User: The target is the ribonucleases P/MRP subunit Pop8-like domain-containing protein from Candida auris.

Target sequence: MEAEVPPQWENLHLSVTCDPSLQQTRPQLYEKLNIDLLTWRTLITNALADMYGIVGEARHFDILAKQQKTPALDAVIRVMPEDKDVFITSLASYNFSLSDHLGQEYDVTASITVKNSSPYLGSLVTSELADL

Starting minibinder: NKKSNPKSSFILEIEYALDIVLEILKELAGSPEEYEELAAEVREEYAELEEEGEVEEISLTIAIDEDGELGVSLKPVN

Folding the sequences together gives this model.
């Protein structure tokens, strides 16, 4: 009888939340919001660096997927299980301006929420990112 | 249709895409036979995307129909 292999990854479901004024005053800009994969990498790296400096930004992560349909504000990443708390703390504390990444018309404050985590990617996909 | 079967669409980098999709199928397929069937279909679709040569990002769609049958499709984004 083979021993069960422990999970090698923790998957995190991330979502950007911006100041509601963007949707209220510029709904067409809001509906076109698309946080691309490069921007996700930049946001996550910046959040780690802000909280933990060089040690934090050296933590490994892979961006597995992002939401396709706009407003596309959600992504799933994977991290080493021992780093889970480092990522959750850093991302939850990180505030930024969308304009730094998307242009001056997006001059609103935004933050990141870790909506869920699981070592099992399929459960995140079916329960958290369903596009219903 | 506001109440439809579960469906998810994602943007993946092609570098990780095959491994990600196969990992998802291992978790969602109801049997080893279903897994192997879907994996073979995914590998064929992935090979076609690689042959196009200009694909950097792909769209993955995962759906579960009313009978609980899993469907997967891959399309280029570029």
């Amino acid at each position: 009888m083979e021993a069960e292999v422990p999970p090698q990854w923790e998957n995190l479901h991330l979502s950007v939340t911006c100041d509601p004024s963007l949707q209220q005053t510029r709904p067409q800009l809001y509906e076109k919001l698309n946080i691309d994969l490069l921007t996700w990498r930049t946001l996550i790296t910046n959040a780690l660096a802000d909280m933990y400096g060089i040690v934090g930004e050296a933590r490994h992560f892979d961006i597995l997927a992002k939401q396709q349909k706009t407003p596309a504000l959600d992504a799933v990443i994977r991290v080493m299980p021992e780093d889970k708390d480092v990522f959750i703390t850093s991302l939850a504390s990180y505030n930024f301006s969308l304009s730094d990444h998307l242009g001056q018309e997006y001059d609103v404050t935004a933050s990141i929420t870790v909506k869920n985590s699981s070592p099992y990617l399929g459960s995140l996909v079916t329960s958290e990112l369903a596009d219903l | 249709n506001k109440k439809s079967n579960p469906k998810s669409s994602f943007i993946l980098e092609i570098e990780y895409a095959l491994d990600i999709v196969l990992e998802i199928l291992k978790e969602l397929a109801g049997s080893p036979e279903e897994y192997e069937e879907l994996a073979a279909e995914v590998r064929e679709e992935y090979a076609e995307l690689e042959e196009e040569g200009e694909v950097e990002e792909i769209s993955l769609t995962i759906a579960i129909d009313e009978d609980g049958e899993l469907g997967v499709s891959l399309k280029p984004v570029n």

How does this design sit on the target?

Reply: The binder's first strand runs along a target strand, with binder I11 forming a backbone hydrogen bond to target K66. Its first helix lies against target L64, L121, G122 and T126, and its second strand reaches target Q68. All structures and outcomes here are computed, by comparing predicted interfaces, and none is measured.

User: The first step is P6Y. What does it do?

Reply: Binder P6, early in the first strand, only grazes target L132. With tyrosine the modelled interaction gets stronger, and this becomes the running best. Y6 hydrogen-bonds to the backbone of target T126 and rests against A130, so the longer side chain probably bridges a gap that proline cannot.

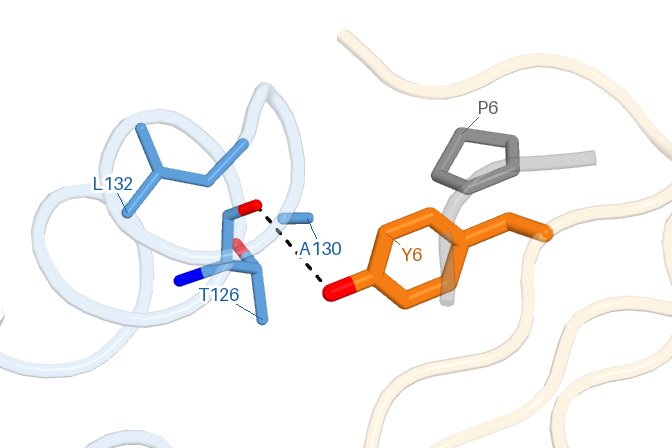
P6Y near target T126, A130 and L132, with the old side chain gray, the new one orange and target residues blue. Dashes in these pictures mark polar contacts in a single prediction; the description keeps to bonds found in a majority of the models.

User: What about F10D+E23S+E57K+S59N?

Reply: Binder F10 contacts target V125 and L129, while binder E23, E57 and S59 meet target L121, L37 and Q68, respectively. Predicted affinity is far lower, so the set is dropped. The variant has no reliable placement. Putting aspartate against a nonpolar patch is a plausible cause, but the replacements cannot be judged separately.

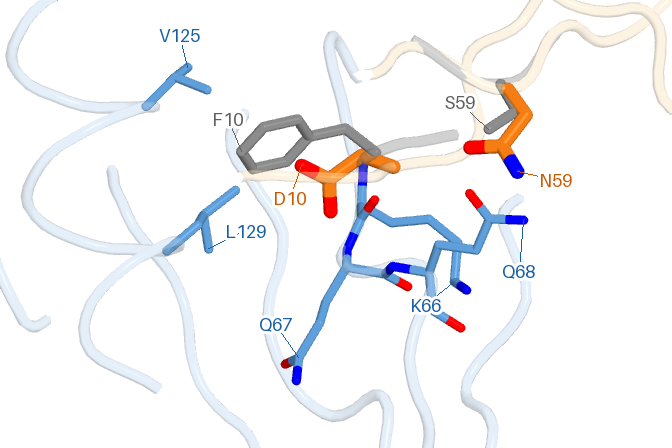
F10D and S59N, laid onto the earlier pose, near target Q68, V125 and L129.

User: And F10Y alone?

Reply: This adds a hydroxyl to the ring lying against target V125 and L129. It is predicted to be harmless but brings no gain, so F10 stays. Tyrosine keeps target V125 and trades L129 for K66, apparently an even exchange.

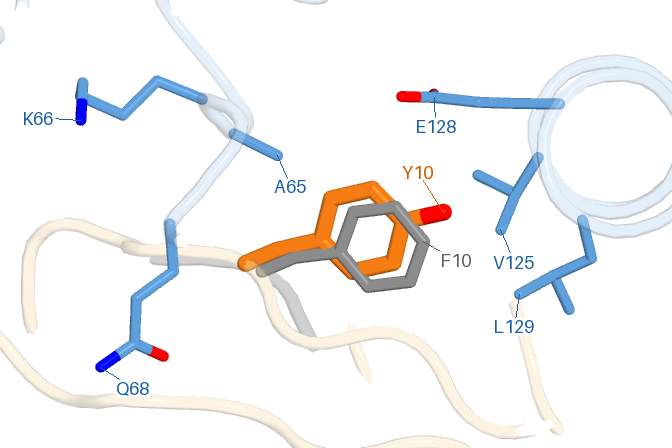
F10Y among target K66, V125 and L129.

User: How does I11D fare?

Reply: Besides its backbone bond, binder I11 leans on target K66 and Q68. The modelled interaction gets much weaker, and isoleucine is retained. Aspartate keeps the backbone bond and even adds a salt bridge to K66 and a hydrogen bond to Q68, so the contacts do not explain the loss. Its poor strand propensity and the cost of shielding a charge from water may outweigh them.

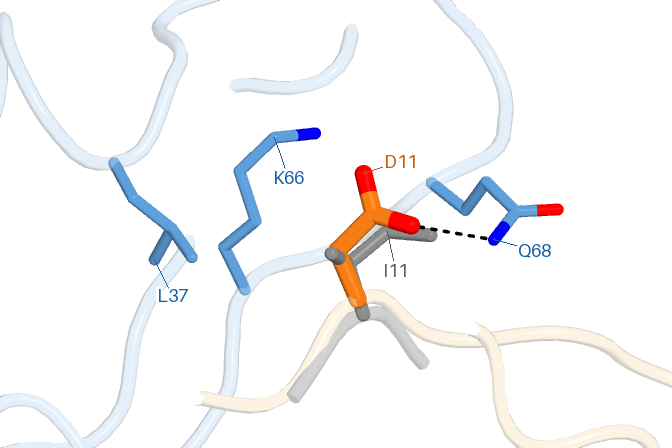
I11D beside target L37, K66 and Q68.

User: What does K2P do?

Reply: Binder K2 sits in a loop with no lasting target contact. Predicted affinity is essentially unchanged, and the running best stands. Proline finds no steady partner either, which likely explains the indifference.

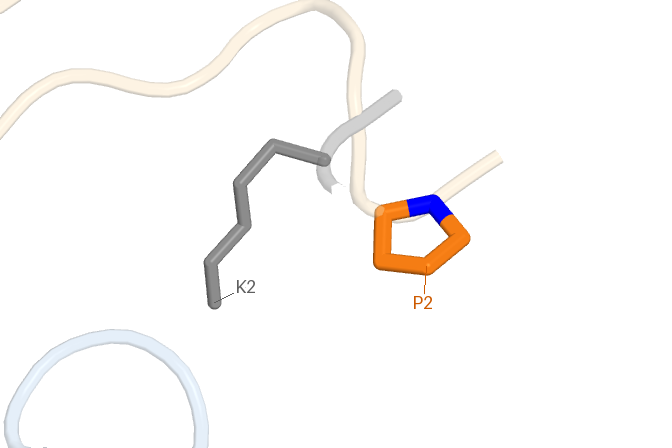
K2P, with the old binder laid onto the new pose and no target residue near enough to draw.

User: And E13P?

Reply: Binder E13, in the first strand, touches target L37. The replacement is predicted to boost binding and joins the running best. Proline keeps that contact and adds target L64, while binder F10 reaches target A130. A nonpolar side chain probably suits these leucines better than a charged one.

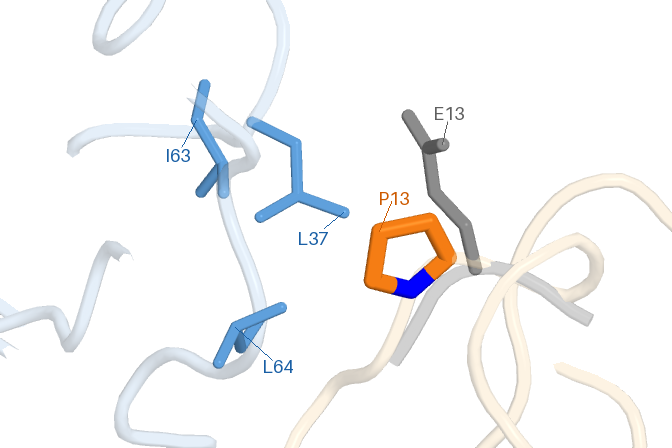
E13P next to target L37, I63 and L64.

User: What happens with E57N?

Reply: Binder E57 meets target L37 from the second strand. This step is predicted to be very harmful and is discarded. Asparagine hardly reaches L37; binder Y6 also loses its hydrogen bond to target T126, and binder P13 leaves target L64. Glutamate's extra length may help seat the whole sheet, though its charge could matter too.

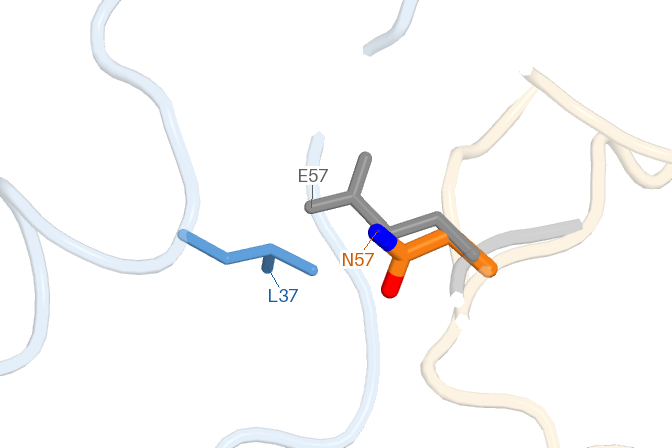
E57N beside target L37.

User: What about F10L?

Reply: Binder F10 now lies against target V125, L129 and A130. Predicted affinity is higher with leucine, which is carried forward. Of those partners it keeps only L129. In the binder's helix, E27 loses its hydrogen bonds to the target backbone but settles against target S123, and binder L28 gains target T126. The smaller side chain may let the helix sit more comfortably, though the contacts give no clear explanation.

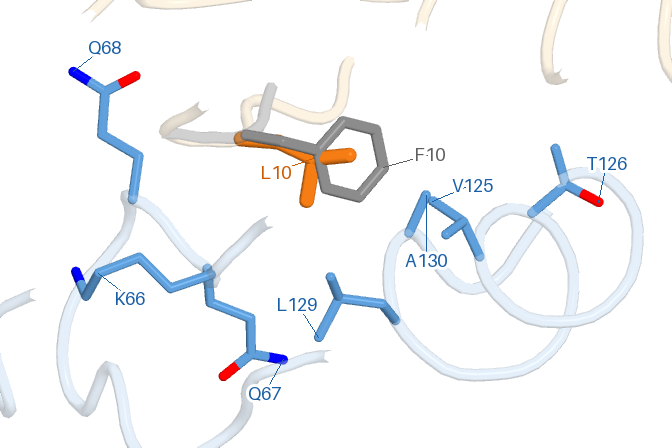
F10L near target V125, T126, L129 and A130.

User: And I24A?

Reply: Binder I24, in the first helix, rests on target V125. Alanine is predicted to diminish binding, so this step is not kept. It only skims target G122, V125 and T126, suggesting that nonpolar packing is lost in this setting.

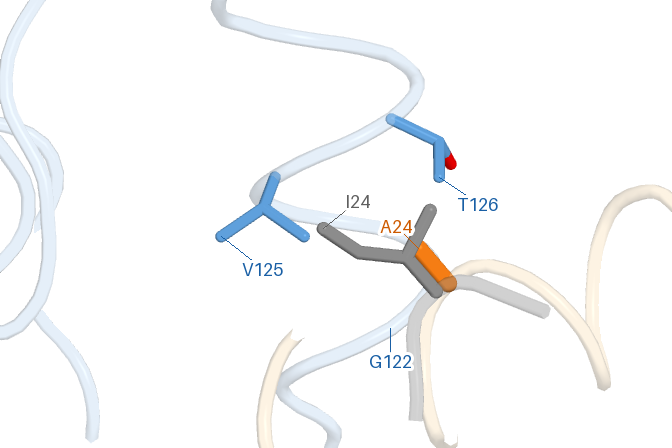
I24A facing target G122, V125 and T126.

User: How about P13L?

Reply: Binder P13 contacts target L37 and L64. The modelled interaction holds about level, and proline remains. Leucine touches only L37, which suggests that the earlier gain owes more to replacing glutamate with something nonpolar than to proline's ring or the L64 contact.

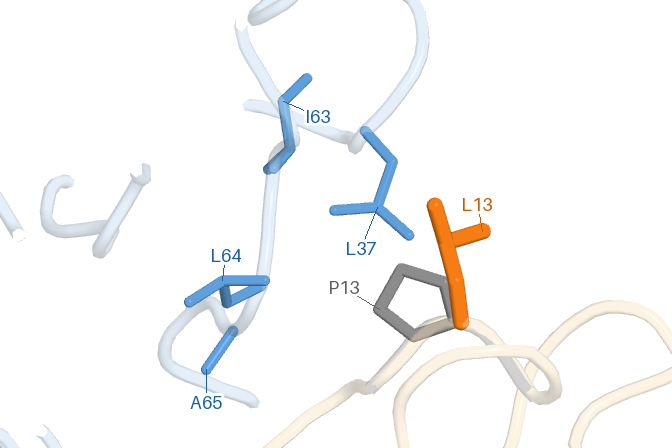
P13L near target L37, I63, L64 and A65.

User: What does S59Q do?

Reply: Binder S59, in the second strand, hydrogen-bonds to target Q68. There is little change in predicted affinity, so serine stays. Glutamine lies against Q68 without that bond, implying that the bond is dispensable.

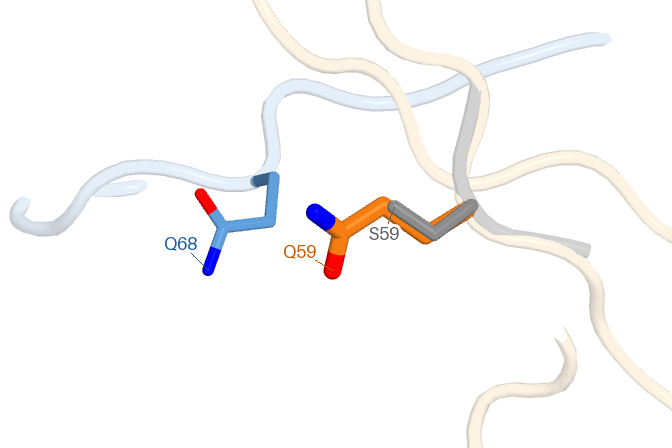
S59Q beside target Q68.

User: And I11K+E23Q+E27D+L28T?

Reply: Binder I11 meets target K66 and Q68. On the helix, binder E23 touches target L121, binder E27 spans target G122, S123 and T126, and binder L28 shares T126. Together the replacements are predicted to diminish binding sharply, and none is kept. No dependable bound arrangement emerges. Lysine may repel target K66, and the shorter helix side chains may lose packing, but no single cause is isolated.

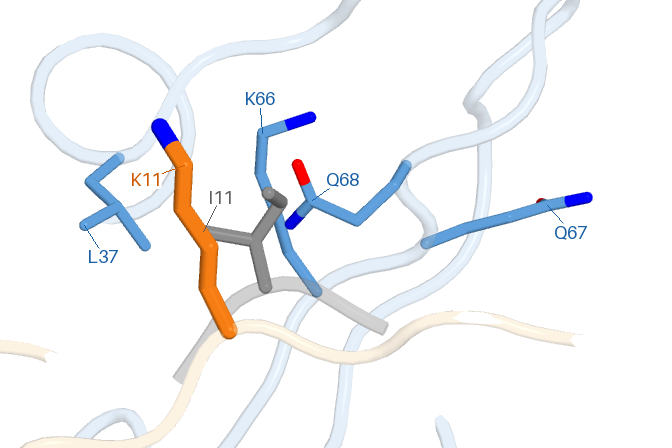
I11K near target L37, K66, Q67 and Q68.

User: What happens with L12E?

Reply: Binder L12, in the first strand, sits against target A65. Predicted affinity is much lower, leaving the running best as it is. The variant cannot be placed with confidence, probably because a charge is costly in this nonpolar spot.

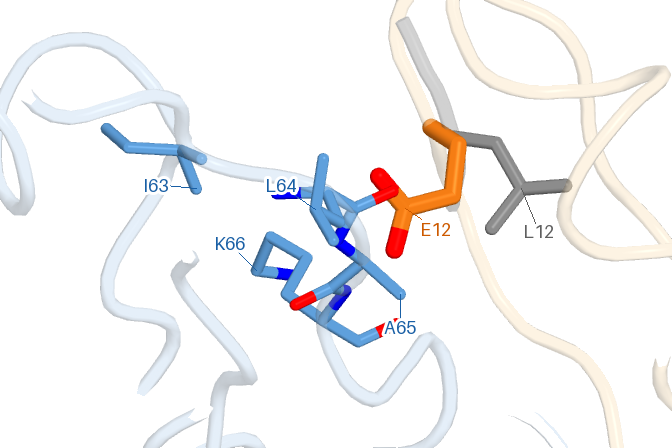
L12E, laid onto the earlier pose, near target I63, L64, A65 and K66.

User: And L12F?

Reply: The same leucine on target A65 now becomes aromatic. The modelled interaction gets far weaker, so leucine is retained. Phenylalanine still touches A65, but binder P13 loses target L64. The broad, rigid ring may nudge the strand out of place.

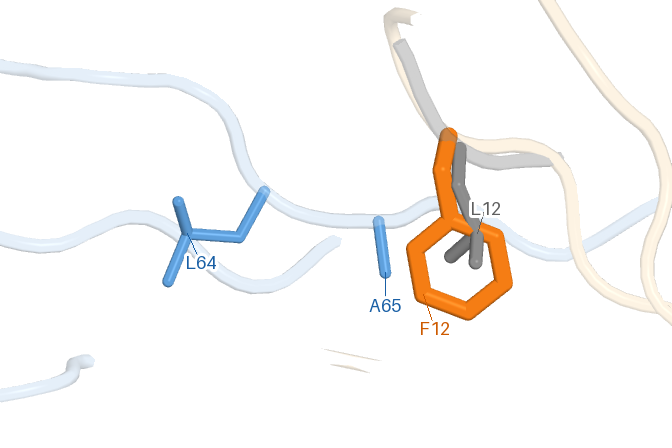
L12F beside target L64 and A65.

User: What about L10M?

Reply: Binder L10 contacts target L129. Methionine is predicted to be harmless, without displacing the running best. It touches both target V125 and L129. Since it matches leucine, while tyrosine matches phenylalanine, the position seems to prefer aliphatic chains to rings.

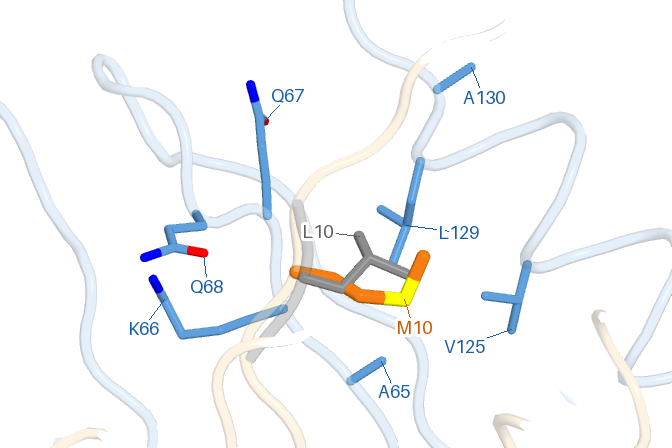
L10M among target A65, V125, L129 and A130.

User: How does L12I fare?

Reply: This shifts the branch point of the side chain facing target A65. Predicted binding is about the same, and L12 stays. Isoleucine preserves the contact, presumably because it has leucine's size and nonpolar character.

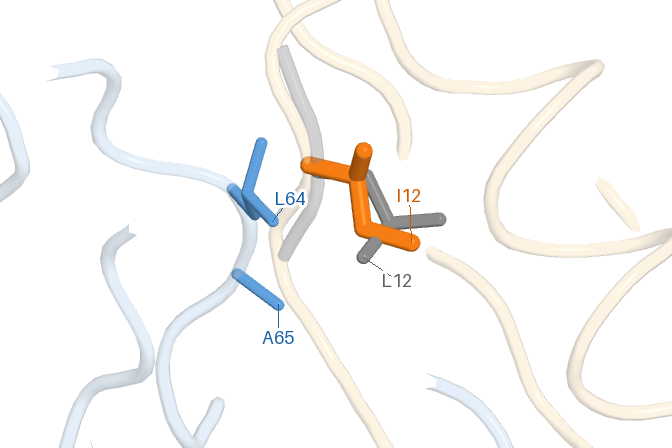
L12I beside target L64 and A65.

User: What does E23R do?

Reply: Binder E23 lies on the helix against target L121. Reversing its charge is predicted to be very harmful, so glutamate remains. The arginine comes close to target R78, making repulsion a likely cause. Binder Y16 also loses target L64, and a new salt bridge from binder D19 to R78 evidently does not compensate.

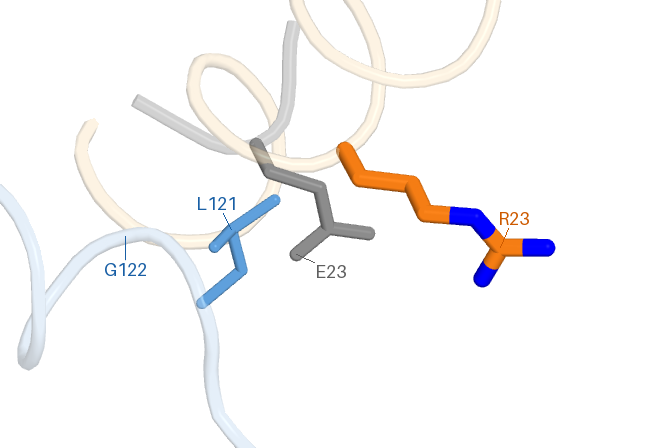
E23R near target L121 and G122.

User: And S8A+L12M+I20V+I24A?

Reply: In the strand, binder S8 grazes target A130 and binder L12 meets target A65. In the helix, binder I20 contacts target L64 and L121, and binder I24 meets target V125. The combination is predicted to be helpful and becomes the running best.

Binder M12 keeps target A65, binder V20 touches target L64 and V125, and both alanines make only glancing contact. Binder P13 gains target I63, and binder Y16 gains target R78. Since I24A alone is unfavorable, context appears to matter: V20 may take over the V125 contact. No single replacement can be credited.

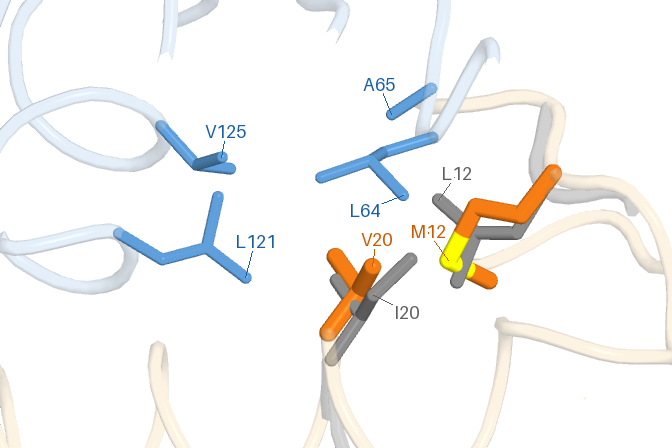
I20V and L12M with target L64, A65, L121 and V125.

User: What about I11T?

Reply: Binder I11 now touches target L37, K66 and Q68 and still has its backbone bond to K66. Predicted affinity hardly moves, so isoleucine stays. Threonine preserves that bond, loses L37 and hydrogen-bonds to Q68. Unlike aspartate, it is uncharged and beta-branched, which probably keeps the strand well formed.

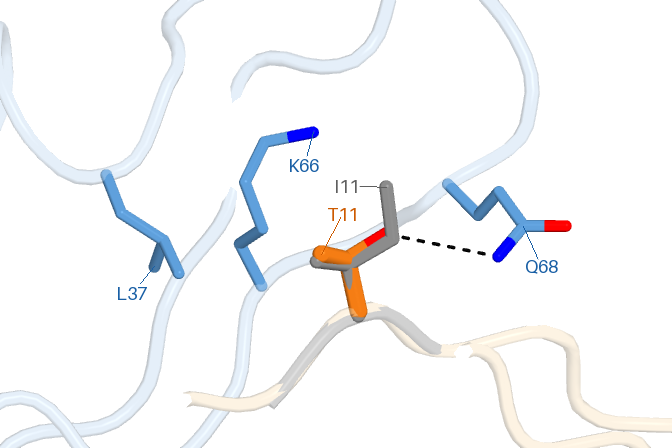
I11T beside target L37, K66 and Q68.

User: Which design is best overall, and what does this target want?

Reply: The best carries P6Y+S8A+F10L+L12M+E13P+I20V+I24A. Its predicted affinity is far higher than the starting design's, and its interface is modelled with confidence.

Final sequence: NKKSNYKASLIMPIEYALDVVLEALKELAGSPEEYEELAAEVREEYAELEEEGEVEEISLTIAIDEDGELGVSLKPVN

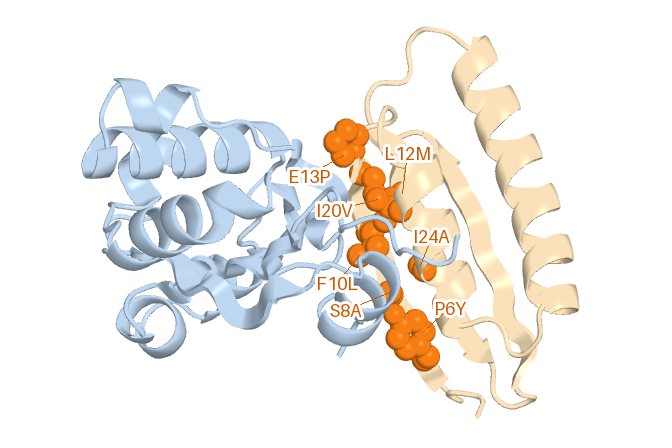
The whole final complex, with the target pale blue, the binder pale orange and side chains that differ from the start as orange spheres.

The predictions favor a binder strand that pairs with the backbone of target K66, Q68 and D131. Along it, they favor tyrosine at position 6 to reach target T126, leucine or methionine at 10 against target L129, and an uncharged, beta-branched residue at 11. Position 12 suits a nonpolar, nonaromatic side chain over target A65, and 13 suits proline or leucine against target L37.

Beside the strand, binder Y16 hydrogen-bonds to target D62, and binder V20 covers target L64 and V125. Binder E23, E27 and L28 line the target's helical stretch from L121 to T126. Glutamate is favored over arginine at 23 and over asparagine at 57, while 59 accepts serine or glutamine.

The predictions argue against negative charge at 11 or 12, an aromatic ring at 12, positive charge near target R78, and trimming position 24 to alanine on its own.